Substitutions in a minibinder against a DinB-like protein

Target, a bacterial DinB-like domain-containing protein: MNEVERILDQLKRAFEGNAWHGPAVEEVLADVTAEQAAAKPIPDAHSIWELTLHIAAWESAGTRRLRGDRAQLTPEEDYPPVTDTSEAAWQETRNHLERTHEEFQQEISKLQDSQLDEPVLESMSSVYRTLHGIIQHDLYHAGQIAILKKAF

Starting binder, 71 residues: DDDDDDDLFDALGDFDEFVQQINRLLDAFDAEGDKASEATRERIRAIAEAAYPYFQGFNDELAARLRRYIQ

The two are predicted to dock like this:
């Protein structure tokens, strides 16, 4: 298994399941309702819904950077606002997250190991550090979500 | 200089934001003292119980603080 394939395996574990340290993104979200997702049991912290969109935003940023777009996220792109809090909107958020993850995996699968040590774009971190950073970001926010959902 | 992916790494190194948010919640609860409602006490206990295992070994100061609210 080459290094790109190892990175893909770690991304899948962090997002879909079988993560070393705890539940993956999809696992923590599986039983979250729209009401729970919108709530803020820790007032200064982002809601589960905001964190879900934030995870999607950074996987999308990863895809965009691999395609040559620097993806310098504005605050609104970093944490998109939640305005429609219906269950249907929550399901659409979940679907968006899953599609974004699939697209990110597809872009990573196009890489060769020789690209991993190169900057993702000029003056940015290497592709290797960018991809592992997003994996760690997924795991970190899955941990936050796990804490928030237990407050219900 | 464009450091967006450095910000991603720094978010893991700047784990302190969520720690600070939890500490501010606990500070506000402590400031209520005996006036805190039962609903507030139950919320604080539930949050402390949920958060404690995630910080044990990673932020021992916060973990020790959280344990005080669990009973």
């Amino acid at each position: 298994m080459n290094e790109v394939e190892r990175i893909l395996d770690q991304l899948k574990r962090a997002f879909e399941g079988n993560a070393w340290h705890g539940p993956a993104v999809e696992e923590v979200l599986a039983d979250v309702t729209a009401e729970q997702a919108a709530a803020k049991p820790i007032p200064d912290a982002h809601s589960i819904w905001e964190l879900t969109l934030h995870i999607a935003a950074w996987e999308s940023a990863g895809t965009r950077r691999l395609r040559g777009d620097r993806a310098q996220l504005t605050p609104e792109e970093d944490y998109p606002p939640v305005t429609d809090t219906s269950e249907a909107a929550w399901q659409e958020t979940r679907n968006h997250l899953e599609r974004t993850h699939e697209e990110f995996q597809q872009e990573i699968s196009k890489l060769q190991d020789s690209q991993l040590d190169e900057p993702v774009l000029e003056s940015m971190s290497s592709v290797y550090r960018t991809l592992h950073g997003i994996i760690q970001h997924d795991l970190y926010h899955a941990g936050q979500i796990a804490i928030l959902k237990k407050a219900f | 200089d464009d450091d967006d992916d450095d910000d991603l790494f720094d978010a893991l190194g700047d784990f302190d934001e969520f720690v600070q948010q939890i500490n501010r919640l606990l500070d506000a609860f402590d400031a209520e003292g005996d006036k805190a409602s039962e609903a507030t006490r139950e919320r604080i206990r539930a949050i402390a119980e949920a958060a404690y295992p995630y910080f044990q070994g990673f932020n021992d100061e916060l973990a020790a603080r959280l344990r005080r609210y669990i009973q």

The site ran from a target loop at P41 to A45, along the helix bearing Y140, Q144 and I147, to a region around H54, R65, S125 and R129. The binder faced it with an acidic N-terminal loop and two helices. All structures and outcomes here were computed predictions about the interface, not measurements. Each mutant was built on the working design, the best binder so far, and compared with it.

When F18Y+Q21K was modeled, the complex was strongly destabilized. In binder helix 1, F18 had packed against target I42, A45, Q144 and I147, and Q21 had hydrogen-bonded to the target D44 backbone. The mutant could not be placed reliably. A hydroxyl may have suited that largely nonpolar patch poorly, but the substitutions were not separated.

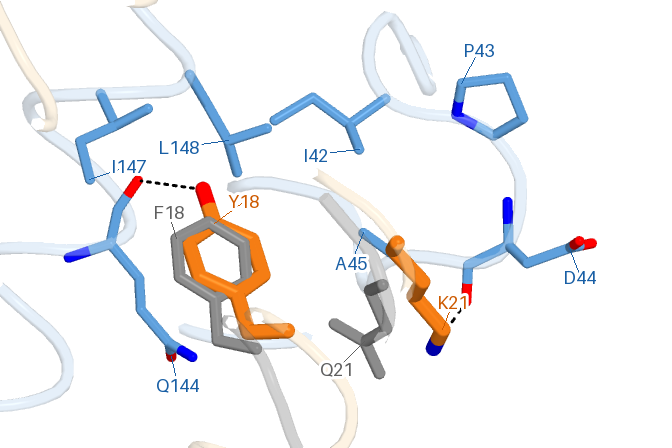
F18Y+Q21K near target I42, D44, A45, Q144 and I147, with old side chains gray, new ones orange and target residues blue. Only one of the repeated predictions is pictured each time, with dashes for its possible hydrogen bonds; the discussion ignores those that don't recur across predictions.

With L12R, the complex was predicted to form about as readily. The helix 1 leucine had only grazed target Q136 and Y140, and arginine found no lasting partner, suggesting a peripheral position. The working design kept L12.

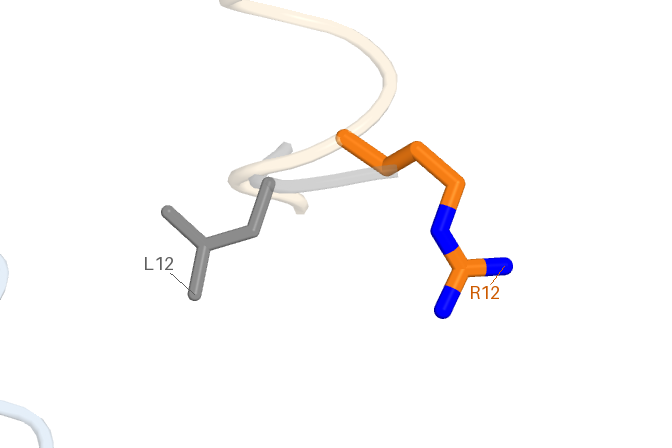
L12R, with the old binder laid onto the new pose and no target residue close enough to draw.

The D5W+Q21K mutant performed worse than the working design in the model. It removed the hydrogen bond from loop residue D5 to target S125 and again replaced Q21, and its position was uncertain. Lysine at 21 was common to both unplaced mutants, but was never tested alone.

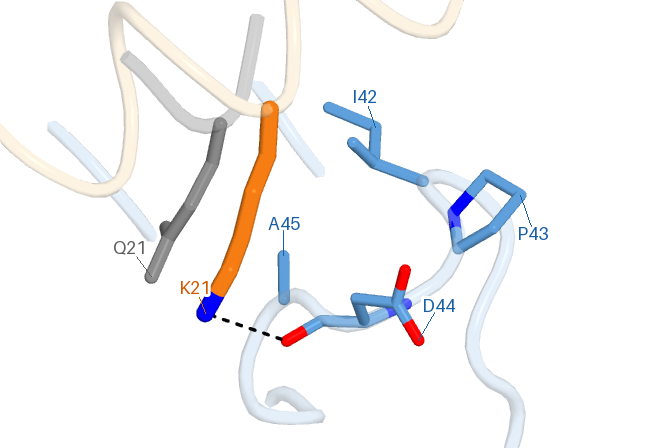
Q21K beside target I42, P43, D44 and A45.

F18Q+F55P amounted to a large downgrade in predicted binding, with no dependable pose. Glutamine removed the ring that lay against target I42 and I147. Binder F55 had only brushed I147, but proline there could have distorted helix 2.

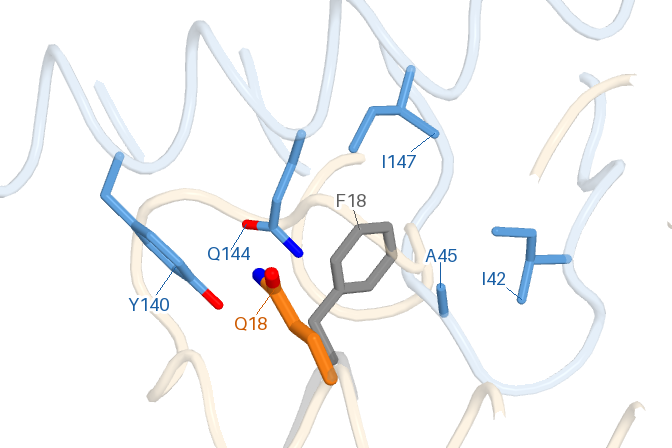
F18Q laid onto the earlier design's pose, near target I42, A45, Q144 and I147.

L8E+A11L made predicted binding much stronger. In the binder loop, L8 had packed on target I134; E8 instead formed a salt bridge with target R129 and a hydrogen bond to S125. In helix 1, A11 had lacked a stable contact, whereas L11 reached target Q136 and Y140. The pose shifted, bringing binder D7 to target R65 and M124, and binder F9 to target H54. Charge pairing and added nonpolar surface may both have helped. This became the working design.

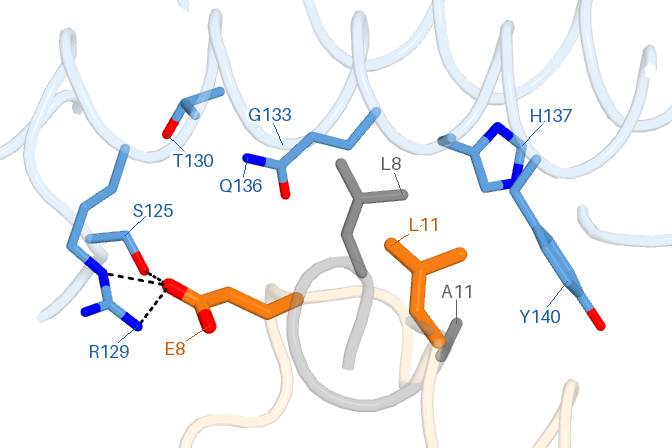
L8E+A11L near target S125, R129, Q136 and Y140.

Y54F was expected to raise affinity. This helix 2 ring kept its contacts with target G143 and I147 and added Y140, while binder A46 gained contact with target K150. Losing the hydroxyl probably let the ring settle against the helix without burying a polar group. F54 was carried forward.

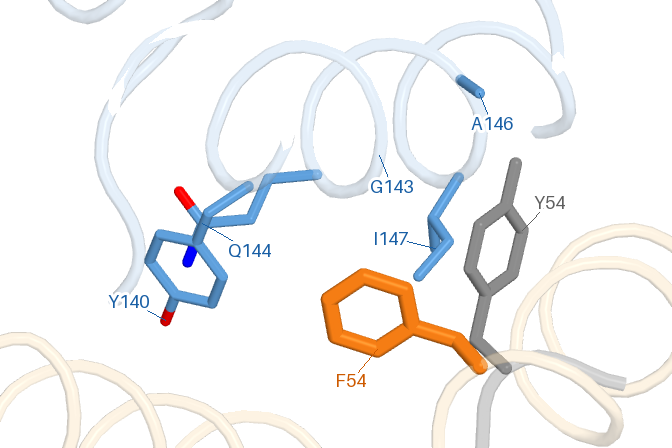
Y54F against target Y140, G143 and I147.

Modeling F9W+F18L gave a far less stable complex with no trustworthy arrangement. Binder F9 had sat among target H54, W58, H137, Y140 and H141. Tryptophan may have been too large for this aromatic pocket, or leucine too small to replace F18 against target I147.

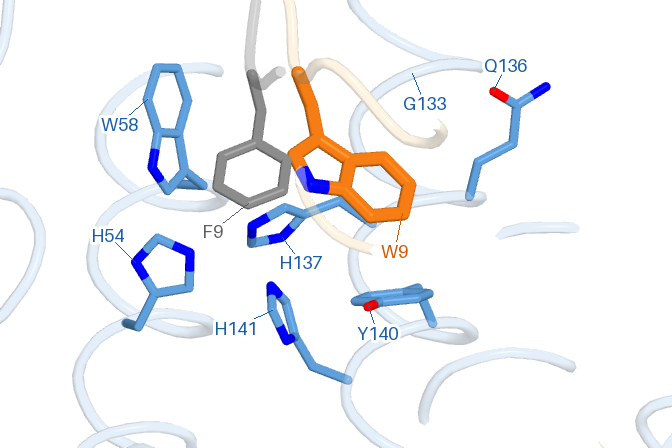
F9W among target H54, W58, H137, Y140 and H141.

With E8Q+F54Y, the complex was predicted to form much less readily. Neutral Q8 gave up target R129 and S125 and moved to W58 and L73, and binder D7 and F9 lost contacts too. The restored tyrosine no longer touched target Y140. The drop exceeded the earlier gain from Y54F, suggesting that the charge at 8 helped position the loop.

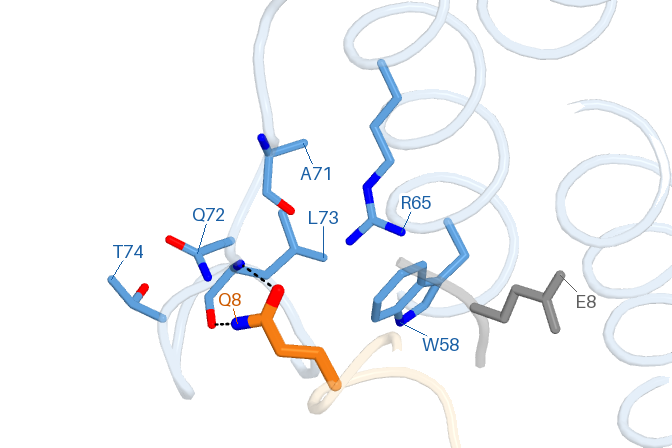
E8Q near target W58, R65 and L73, with the old binder laid onto the new pose.

The F15H mutant performed far worse in the model. The helix 1 histidine still packed on target Y140, but hydrogen-bonded to it through the side chain rather than the backbone. Binder D14 lost its own backbone bond to Y140, and F9 left target H54. The polar ring seemed to have disturbed how its neighbors sat.

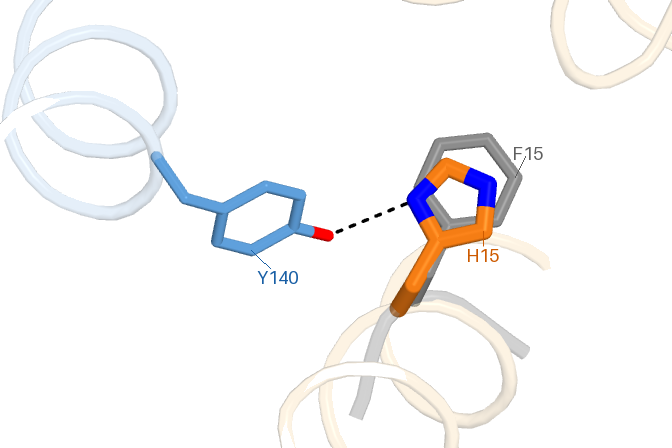
F15H beside target Y140.

D7Q+A51V was a steep downgrade in computed binding and left the pose unresolved. Loop residue D7 had hydrogen-bonded to target S125 and, through its backbone, to R65. In helix 2, A51 had lain against target I147. A longer, uncharged residue at 7 or a branched one at 51 could each have spoiled the fit.

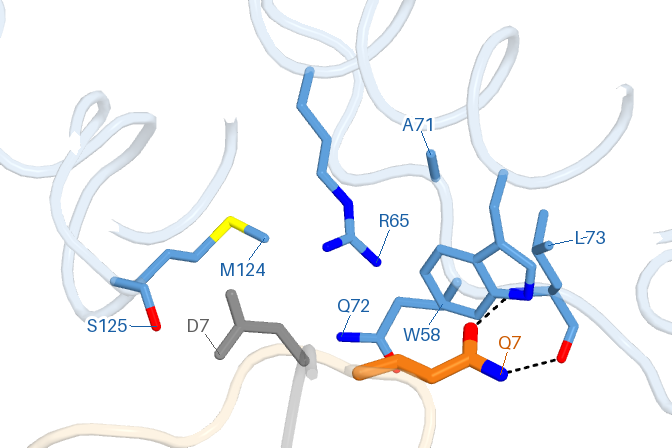
D7Q near target R65, M124 and S125.

L25T made predicted binding much weaker. Both residues only skimmed target P41, I42 and P43, so the contacts did not explain the loss. Threonine, a poorer helix former, may have unsettled helix 1.

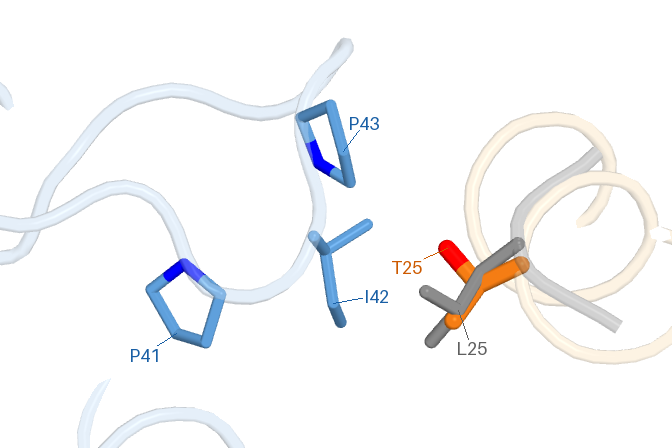
L25T beside target P41, I42 and P43.

D14E+F18L was expected to lower affinity sharply, and the model could not settle on a pose. In helix 1, D14 had hydrogen-bonded to target Y140 and Q144. Glutamate kept the charge but may have overshot these partners, although the accompanying loss of F18 confounded that reading.

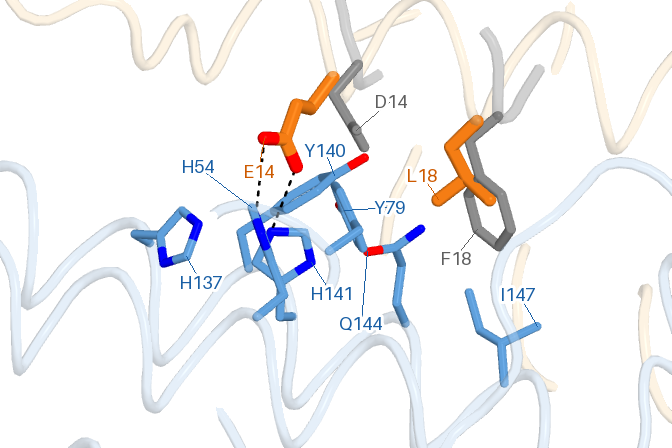
D14E+F18L near target Y79, Y140, Q144 and I147.

When A51M was modeled, the complex was severely destabilized and its geometry became uncertain. Binder A51 had packed directly on target I147, and this single substitution suggested there was little room for more than a methyl group. That also fitted the earlier valine mutant.

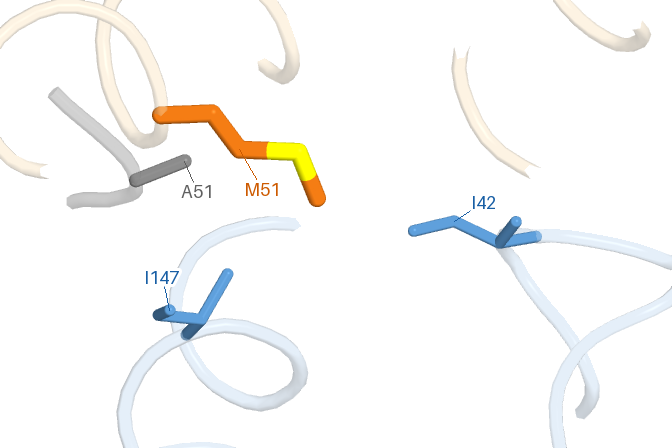
A51M beside target I42 and I147.

With F9Y+F18T, the complex was predicted to form far less readily, in no well-defined orientation. Tyrosine added a hydroxyl to the ring that had occupied the pocket at target H54 and H137, while threonine removed most of the surface binder F18 had offered target I147. Either could have been responsible.

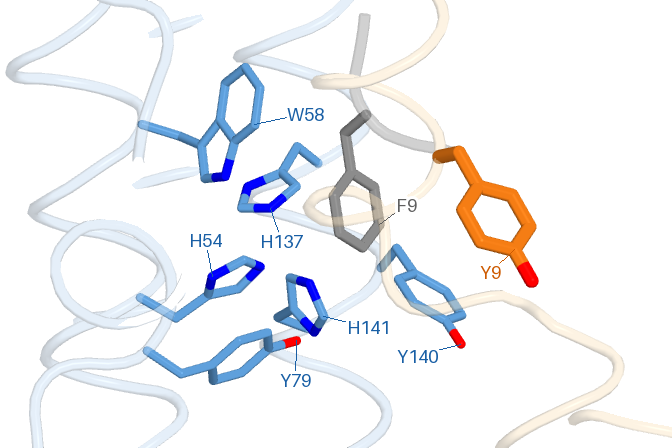
F9Y laid onto the earlier design's pose, among target H54, W58, H137, Y140 and H141.

The L11P mutant fell far below the working design in the model. Proline lost the leucine's contact with target Y140, binder E8 lost its salt bridge to target R129, and binder F9 left target H54. A changed backbone at the start of helix 1 probably displaced the adjoining loop.

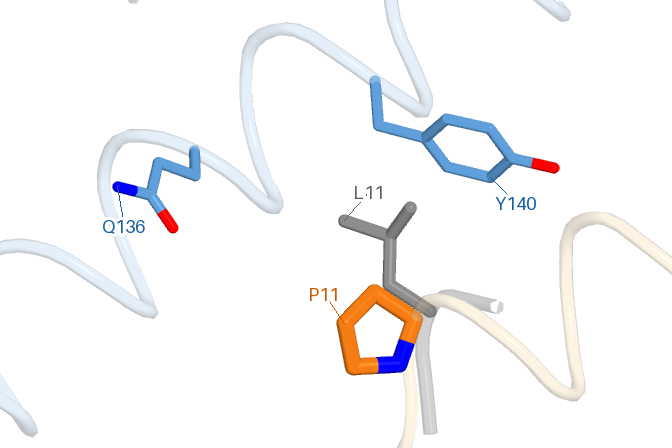
L11P near target Q136 and Y140.

L11Q+F15L represented a major downgrade in predicted binding. Q11 left target Y140 and only grazed G133, Q136 and H137, while L15 still touched Y140 but lacked the backbone hydrogen bond. In the binder loop, D7 lost target R65 and M124, and E8 lost its bond to S125 while pairing with R65. The new salt bridge apparently did not compensate.

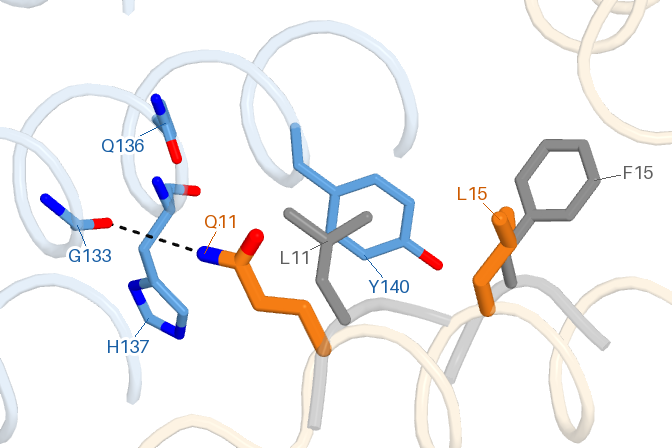
L11Q+F15L near target G133, Q136, H137 and Y140.

E17R+Q21A made predicted binding stronger. Neither residue at helix 1 position 17 held a contact with the target. A21 still packed on target D44 and A45 without the glutamine's hydrogen bond, and binder D14, F15 and F18 each shed some contact. The contacts therefore did not explain the gain; alanine's preference for helices or a less negative binder might have. Both substitutions entered the working design.

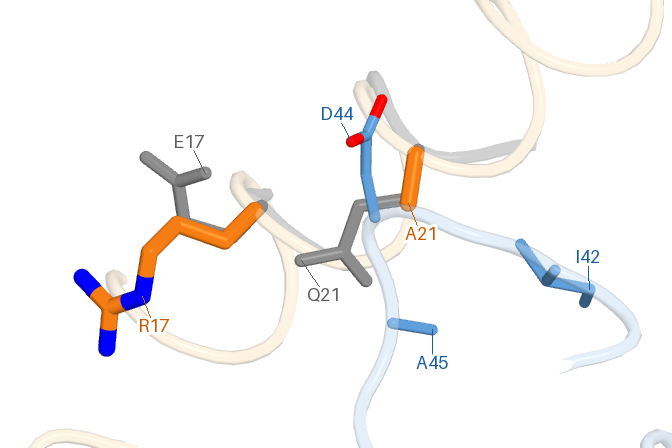
E17R+Q21A, with target I42, D44 and A45.

D14I was expected to reduce affinity greatly. Isoleucine still packed on target Y140 but could not make the aspartate's hydrogen bonds to target Y79, Y140 and Q144, and binder F9 slipped away from target H54 and Y140. Binder F15 and F18 regained some packing, which seemed a poor exchange for that polar network.

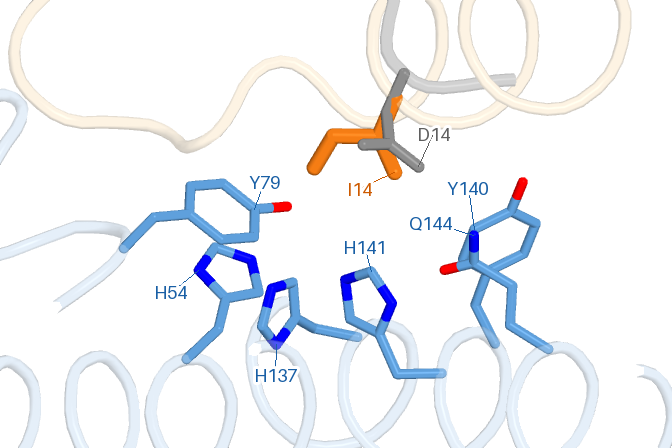
D14I near target Y79, Y140 and Q144.

When E32Q+E42Q was modeled, the complex was essentially unaffected. These positions, in binder helices 1 and 2 respectively, stayed clear of the target with either residue, so their charges appeared to matter little. The working design was unchanged.

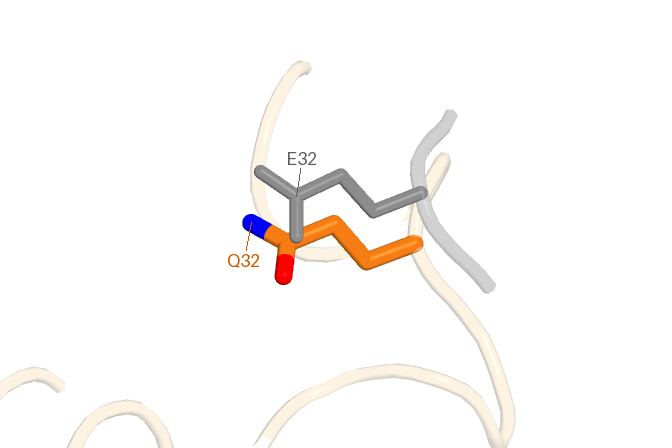
E32Q, with no target residue close enough to draw.

The best design overall carried L8E+A11L+E17R+Q21A+Y54F. It was predicted to bind far better than the starting binder, with a confidently modeled interface.

Final binder: DDDDDDDEFDLLGDFDRFVQAINRLLDAFDAEGDKASEATRERIRAIAEAAYPFFQGFNDELAARLRRYIQ

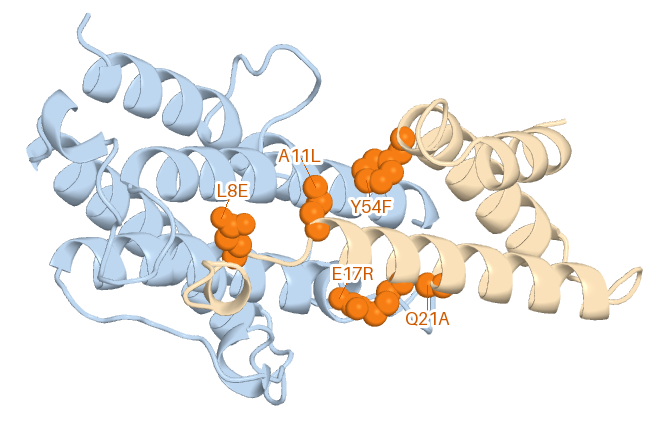
The final complex, with the target pale blue, the binder pale orange and side chains that differ from the start as orange spheres.

The predictions favored a binder that held the target's Y140 to I147 helix with both nonpolar packing and hydrogen bonds. That meant leucine at binder position 11 and phenylalanines at 15 and 54 around target Y140, aspartate at 14 for target Y79, Y140 and Q144, and a small alanine at 51 against target I147. In the binder loop they favored acidic D7 and E8 facing target S125 and R129, with F9 in the aromatic pocket at target H54 and H137. Binder F18, against target I147, was also best retained, though the evidence for D7, F9 and F18 came only from double mutants. Beside target D44, which paired with binder R24, alanine sufficed at 21.

The models disfavored bulk at 51, polar groups on the rings at 15 and 54, proline or glutamine at 11, threonine at 25, and loss of the carboxylate at 14 or, probably, 8. Binder positions 12, 32 and 42 tolerated the changes tried with little predicted effect.